Minibinder design against a SnoaL-like polyketide cyclase

The target was a SnoaL-like polyketide cyclase from Actinomycetes, possibly a single domain of the protein.

Target sequence: MPTPAEARRLVHHFTEAFNTGNLAHLDECIAEDYVQHNPDVPPGRAGLRGTVTRWRSFVTDLRVHADDVIAGEQRVVARLTVTGRQTGPLLGLPVTGRSFSLGIIDIWRIADGRFAEHWDEMDLLGLHRQLGLLPDRPESAR

Starting 70-residue minibinder: RRRRRRRSRRERRRLARQIYRLLLEYLRLRREMRRAQAQGDPDAEEVVKLRARLQRLKRRLQRRQRELMR

In silico complex, binder last:
């Protein structure tokens, strides 16, 4: 069962991989056979390495901040804020050049001192709106 | 090139409604896929079919979004 300090250490490595591009951080916090439930992220540590590389390539001034880290029985939850300017086809989206602030809830299962399984929820509606990919008026008034 | 800027206000509103519908359906299917993965074999026929539908819907959404940006 992870302590609060261990949970924060693992999340720190996770966010530092995105923030610095030093993918050795993923070796510290991600199991090789990392099970992924986000359909936009390929499985395994290798899949996450590729995801970090793509995000860093497609987002200028990328920053990932852990706002909250919660340790539970064999679980870690992080509330993350991701910011930057969308300068490449992030998530396959048309390039907009616009800045964004994306809220994410990550949930991990812990095994052998590493993140072994991952689920998330991302504020994708908010992201589309901030990037100008979703008009302000969702329906006609009539 | 200037022809792209002549889309009517009515056509832009229709495009906007299509984008909202597609995005909401895409988000619903993402949730359905996550639920199916949690309940069974991640390689099950249902999960494979849902993944394919999700990718097709994502492409349709992104095409409409590119049209919006013109």
């Amino acid at each position: 069962m992870p302590t609060p300090a261990e949970a924060r250490r693992l999340v720190h490595h996770f966010t530092e991989a995105f923030n610095t591009g030093n993918l050795a951080h993923l070796d510290e916090c991600i199991a090789e056979d990392y099970v992924q439930h986000n359909p936009d992220v390929p499985p395994g540590r290798a899949g996450l390495r590729g995801t970090v590389t793509r995000w860093r390539s497609f987002v200028t001034d990328l920053r990932v901040h852990a706002d909250d880290v919660i340790a539970g029985e064999q679980r870690v939850v992080a509330r993350l804020t991701v910011t930057g300017r969308q300068t490449g086809p992030l998530l396959g989206l048309p390039v907009t050049g616009r800045s964004f602030s994306l809220g994410i809830i990550d949930i991990w299962r812990i095994a052998d001192g590493r993140f072994a399984e991952h689920w998330d929820e991302m504020d994708l509606l908010g992201l589309h709106r901030q990037l100008g990919l979703l008009p302000d008026r969702p329906e006609s008034a009539r | 090139r200037r022809r792209r800027r002549r889309r009517s206000r009515r056509e832009r509103r229709r495009l906007a409604r299509q984008i909202y519908r597609l995005l909401l359906e895409y988000l619903r299917l993402r949730r359905e896929m996550r639920r199916a993965q949690a309940q069974g074999d991640p390689d099950a026929e249902e999960v494979v079919k849902l993944r394919a539908r999700l990718q097709r819907l994502k492409r349709r959404l992104q095409r409409r979004q590119r049209e919006l940006m013109r």

The site comprised the target loops Q36–D40, L91–T96 and G132–P138, the strand residues D120–M122, and the helical residues L124, L125 and H128. The binder met it with two helices. All structures and binding effects described here were predicted by computation, and none was measured. Each design was made from, and compared with, the best one so far, called the incumbent.

The first design carried R30→Y in helix 1 and underperformed the starting binder in silico. The arginine had formed a salt bridge with target D40, hydrogen-bonded to N38 and lain against P39 and L124. Tyrosine removed the positive charge, but the variant could not be placed reliably, so its contacts were unknown.

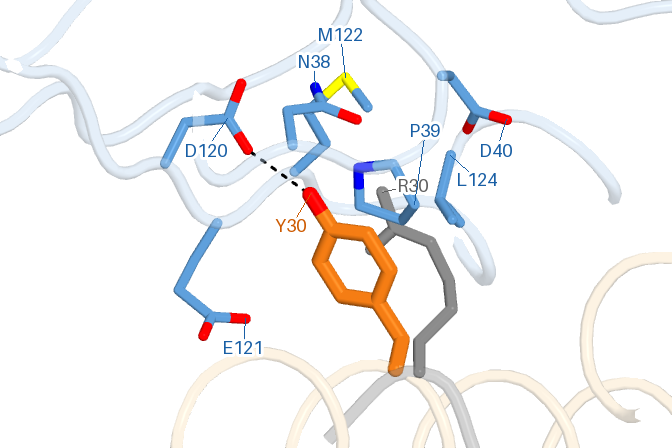
R30→Y near target N38, P39, D40 and L124, with the old side chain gray, the new one orange and the target blue. Each close-up shows one of several predicted models, with close polar atoms joined by dashes; the text goes by what most predictions agree on, which may be fewer bonds.

Q37→M, farther along helix 1, was predicted to stabilize the complex. Glutamine had only grazed target H37, whereas the nonpolar methionine settled against it. That packing may have outweighed losses in helix 2, where binder K58 and Q62 gave up hydrogen bonds to the target L91 backbone and binder M69 left target P94. This design became the incumbent.

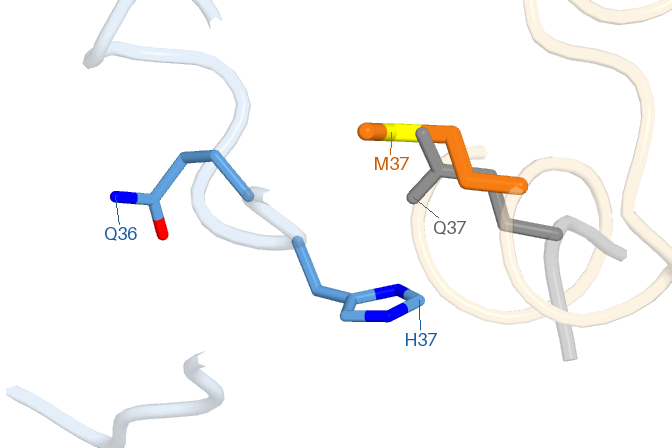
Q37→M beside target Q36 and H37.

Combining Y20→G in helix 1 with L68→M in helix 2 decreased predicted affinity. The tyrosine had covered target L134, P135, R137 and P138 and hydrogen-bonded to that loop's backbone, while glycine merely brushed L134. Methionine at 68 kept target P135 but lost L133. Removing the ring was a plausible cause, although the two changes were not separated.

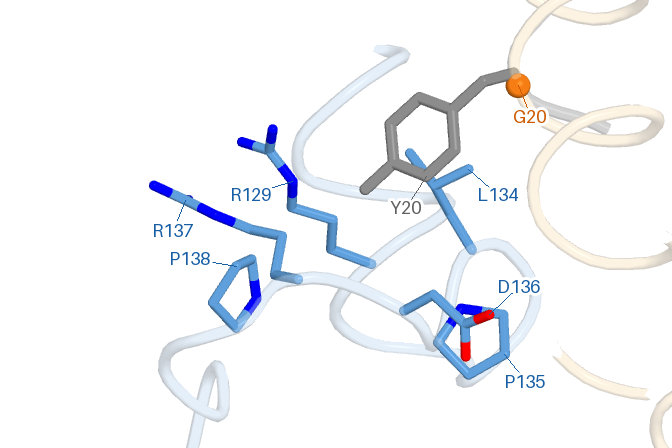
Y20→G with target R129 and the L134–P138 loop.

With Y20→F and L68→F, the design was inferior by the score. Lacking the hydroxyl, F20 made no backbone hydrogen bonds and touched only target L134, while F68 retained only target P135. Both positions thus engaged less of the loop, and either could have been responsible.

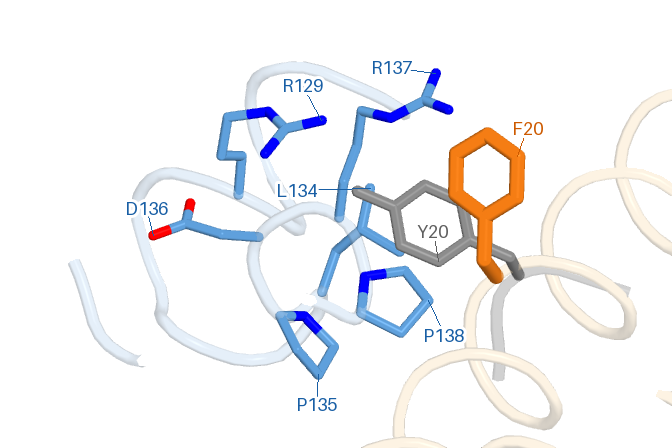
Y20→F alongside target L134–P138.

R30→Y was tried again, now with binder M37 present, and its predicted effect was negative. The tyrosine hydrogen-bonded to target N38 and D40 and rested on P39, D40 and L124, and binder R34 gained contact with target P39. These neutral interactions apparently could not make up for the lost salt bridge to D40.

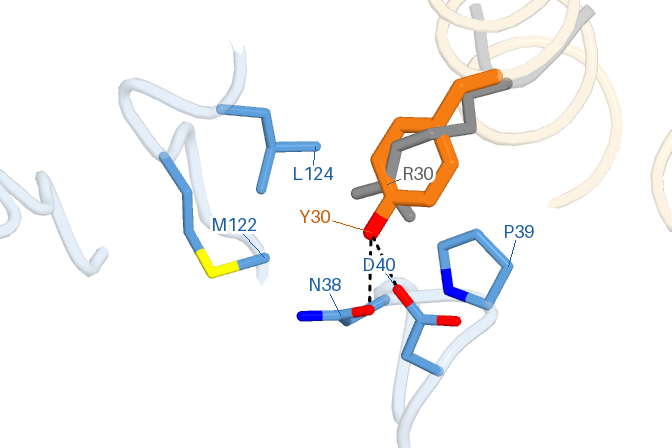
R30→Y among target N38, P39, D40 and L124.

L27→M in helix 1 left predicted affinity about the same and was not kept. Leucine had touched target L124, whereas methionine found no lasting partner, suggesting that this hydrophobic contact contributed little.

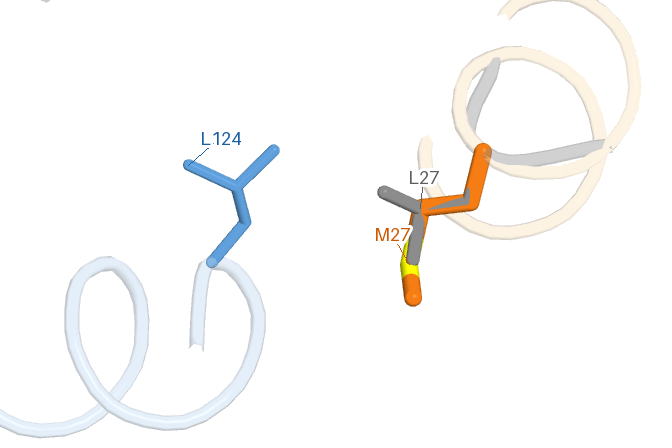
L27→M opposite target L124.

In helix 2, K58→I was predicted to destabilize the complex. Lysine had supplied a second salt bridge to target D40, and the shorter, uncharged isoleucine made no consistent contact. The aspartate seemed to favor a positive partner from each binder helix.

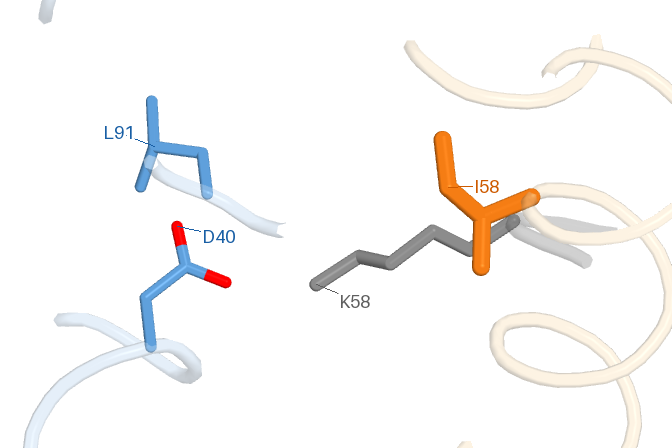
K58→I near target D40 and L91.

The design with R30→A and A38→M, both in helix 1, was far inferior by the score. Alanine could not reproduce the arginine's pairing with target D40 or its reach across P39 and L124. Binder A38 had only skimmed target H37. No dependable binding arrangement emerged, leaving the methionine's role unknown.

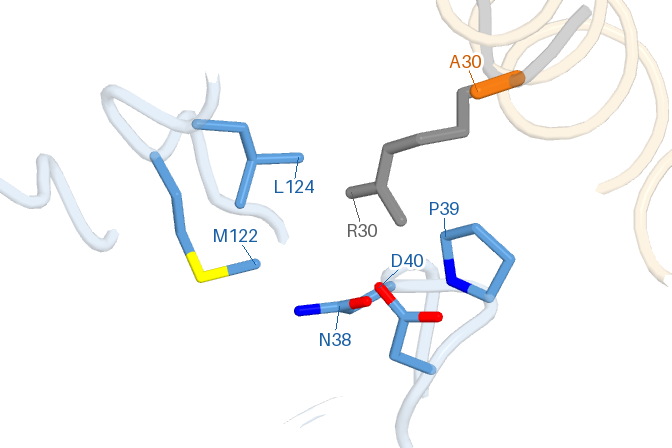
R30→A laid onto the incumbent's pose, with target N38, P39, D40 and L124.

Predicted affinity decreased with M33→G in helix 1. Methionine had lain against the ring of target P39, and glycine offered no side chain to replace it. Binder R34 also lost its salt bridge to target D120, although binder M69 regained target P94. The missing contacts probably mattered, and glycine may also have loosened the helix.

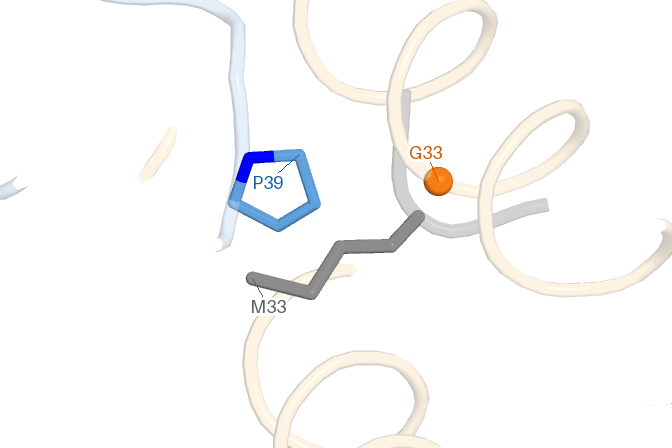
M33→G next to target P39.

Together, Q65→Y and M69→S in helix 2 had a strongly negative predicted effect. Glutamine had hydrogen-bonded to target H128 and the L133 backbone while touching P94 and L133, and methionine had contacted target T96 and L133. The variant's placement was uncertain. A bulky ring may have fitted the glutamine's position poorly, or serine may have been too small to replace methionine.

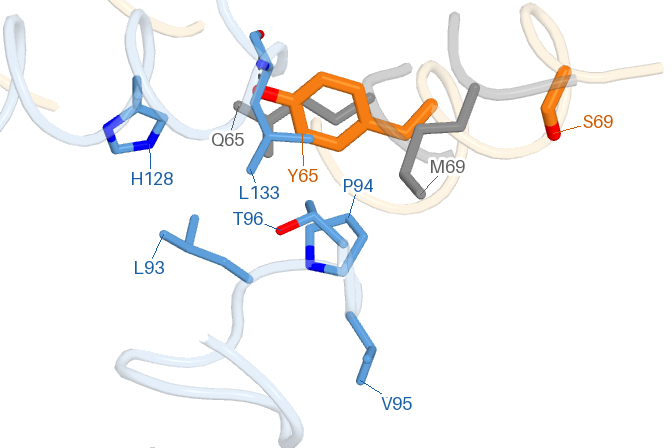
Q65→Y and M69→S with target P94, T96, H128 and L133.

A design pairing R30→I with Q65→S underperformed in silico by a wide margin. It removed the charge facing target D40 from helix 1 and the amide that bonded to target H128 and L133 from helix 2. Polar anchoring probably suffered on both helices, but there was no trustworthy model of the new contacts.

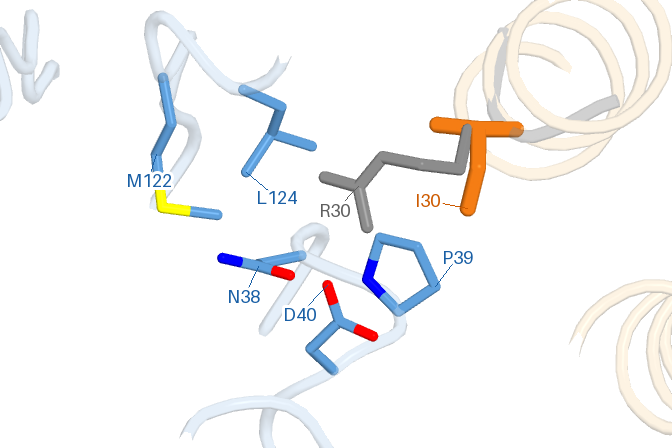
R30→I laid onto the incumbent's pose, near target P39, D40 and L124.

R30→A with Q62→E was predicted to destabilize the complex greatly. Binder Q62, in helix 2, had touched target G92 and hydrogen-bonded to its backbone. A charged glutamate side chain cannot donate such a bond, and alanine again removed a salt bridge to target D40. Without a reliable structure, neither change could be singled out.

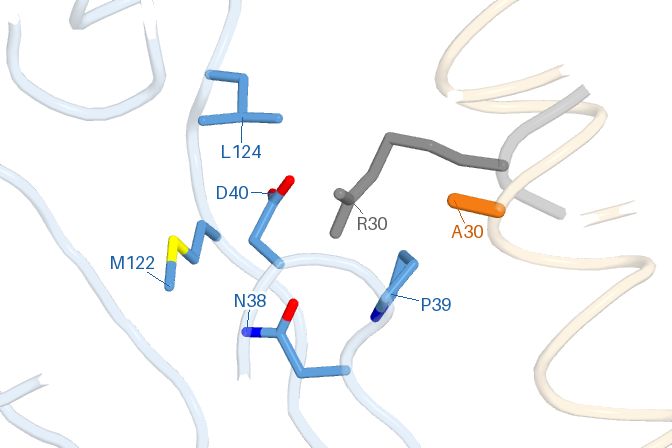
R30→A facing target N38, P39, D40 and L124.

On its own, R30→Q sharply decreased predicted affinity. Glutamine can hydrogen-bond, but it is neutral and shorter than the arginine that had reached target P39, D40 and L124. Although the new contacts could not be modelled with confidence, this single change supported the inference that position 30 needed arginine's charge, length or both.

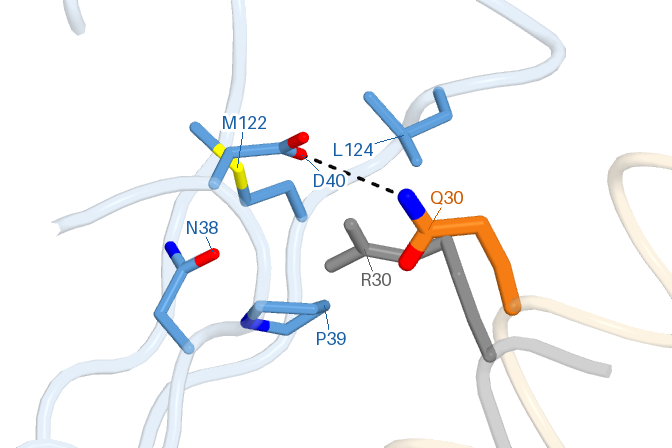
R30→Q beside target N38, P39, D40 and L124.

The design with R9→E and L23→F, both in helix 1, was far superior by the score. Leucine had touched target H128 and L134, and the larger phenylalanine kept both while reaching L124 and L125. Position 9 had no persistent target contact before or after. Better filling of this largely hydrophobic patch was the likelier explanation, though the charge reversal might have helped the arginine-rich binder too. Both changes passed into the new incumbent.

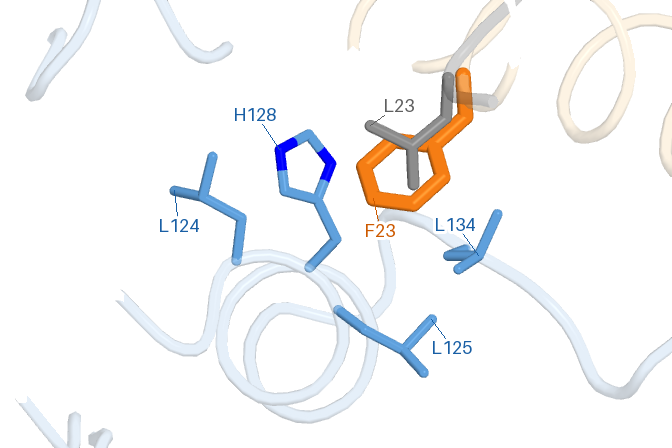
L23→F among target L124, L125, H128 and L134.

The predicted effect of R17→Q in helix 1 was neutral, and the incumbent stayed. Both side chains leaned on target P138, so this contact did not appear to require a charge.

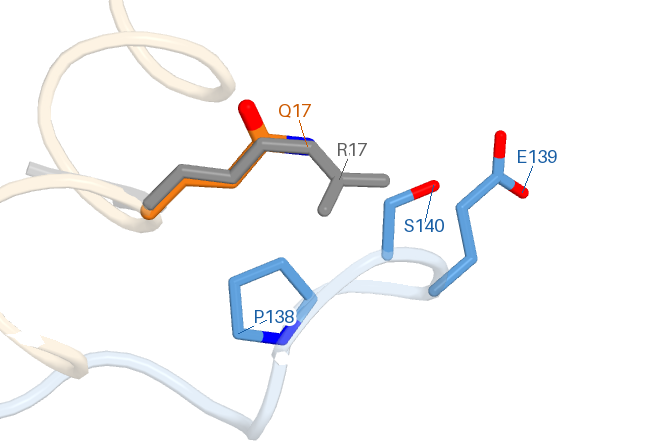
R17→Q near target P138, E139 and S140.

F23→L together with L68→I brought a large decrease in predicted affinity. Leucine at 23 retained target L125, H128 and L134 but lost L124, while position 68 touched target P135 either way. Because binder E9 remained, the result pointed toward the value of the phenylalanine ring, though a cost from placing β-branched isoleucine in helix 2 could not be excluded.

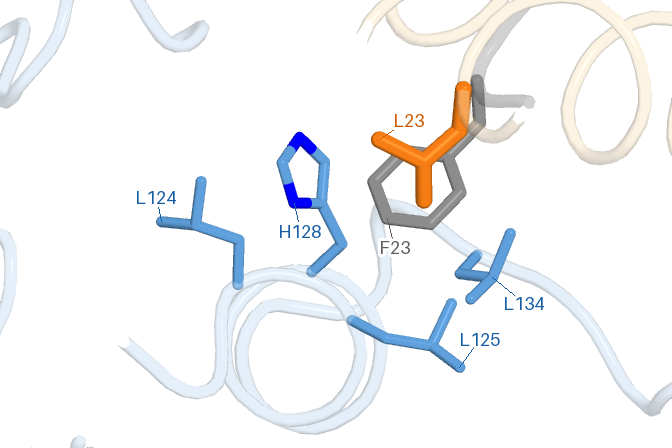
F23→L with target L124, L125, H128 and L134.

Y20→W outperformed the incumbent in silico and was kept. In that incumbent, tyrosine had hydrogen-bonded to target R129 and contacted L134, D136, R137 and P138. Tryptophan gave up R129 and D136, held the others and hydrogen-bonded to the target P135 backbone, while binder A16 gained contact with target P138. The indole's broad face and NH donor may have suited this proline-rich loop better.

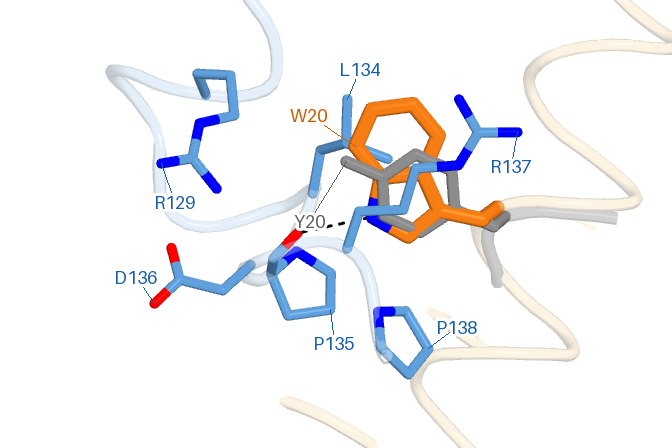
Y20→W beside target R129 and L134–P138.

That design was the best overall, carrying R9→E, Y20→W, L23→F and Q37→M. It was far superior to the starting binder by the score, and its interface was predicted with confidence.

Final sequence: RRRRRRRSERERRRLARQIWRLFLEYLRLRREMRRAMAQGDPDAEEVVKLRARLQRLKRRLQRRQRELMR

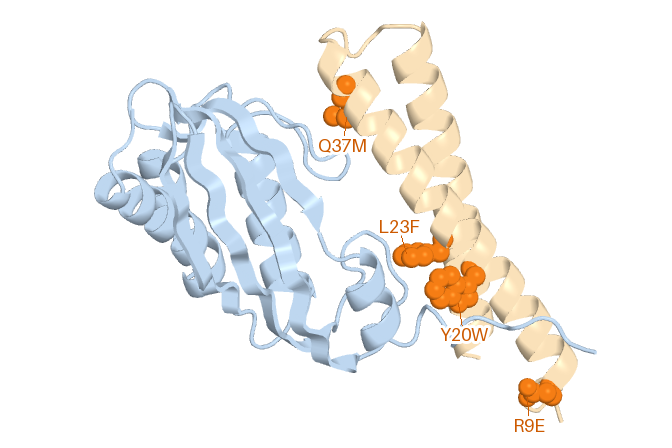
The final complex, with the target pale blue, the binder pale orange and the side chains that differ from the start as orange spheres.

Against this target, the predictions favored large aromatic residues on binder helix 1: phenylalanine at 23 against target L125, H128 and L134, and at 20 a ring able to donate a hydrogen bond, preferably tryptophan, along target L134–P138. They also favored positive charge around target D40, supplied by binder R30 and K58, with methionines at 33 and 37 covering target P39 and H37. Binder R34 paired with target D120 and E121 but was never varied.

On helix 2, the predictions favored keeping the hydrogen-bonding glutamines at 62 and 65 and the nonpolar L68 and M69, although these were only changed in combinations. Binder positions 17 and 27 each tolerated the one substitution tried. The changes to avoid, by these predictions, were replacing R30, removing the charge at 58, putting glycine at packing positions, and giving up ring size or hydrogen bonding at the aromatic sites.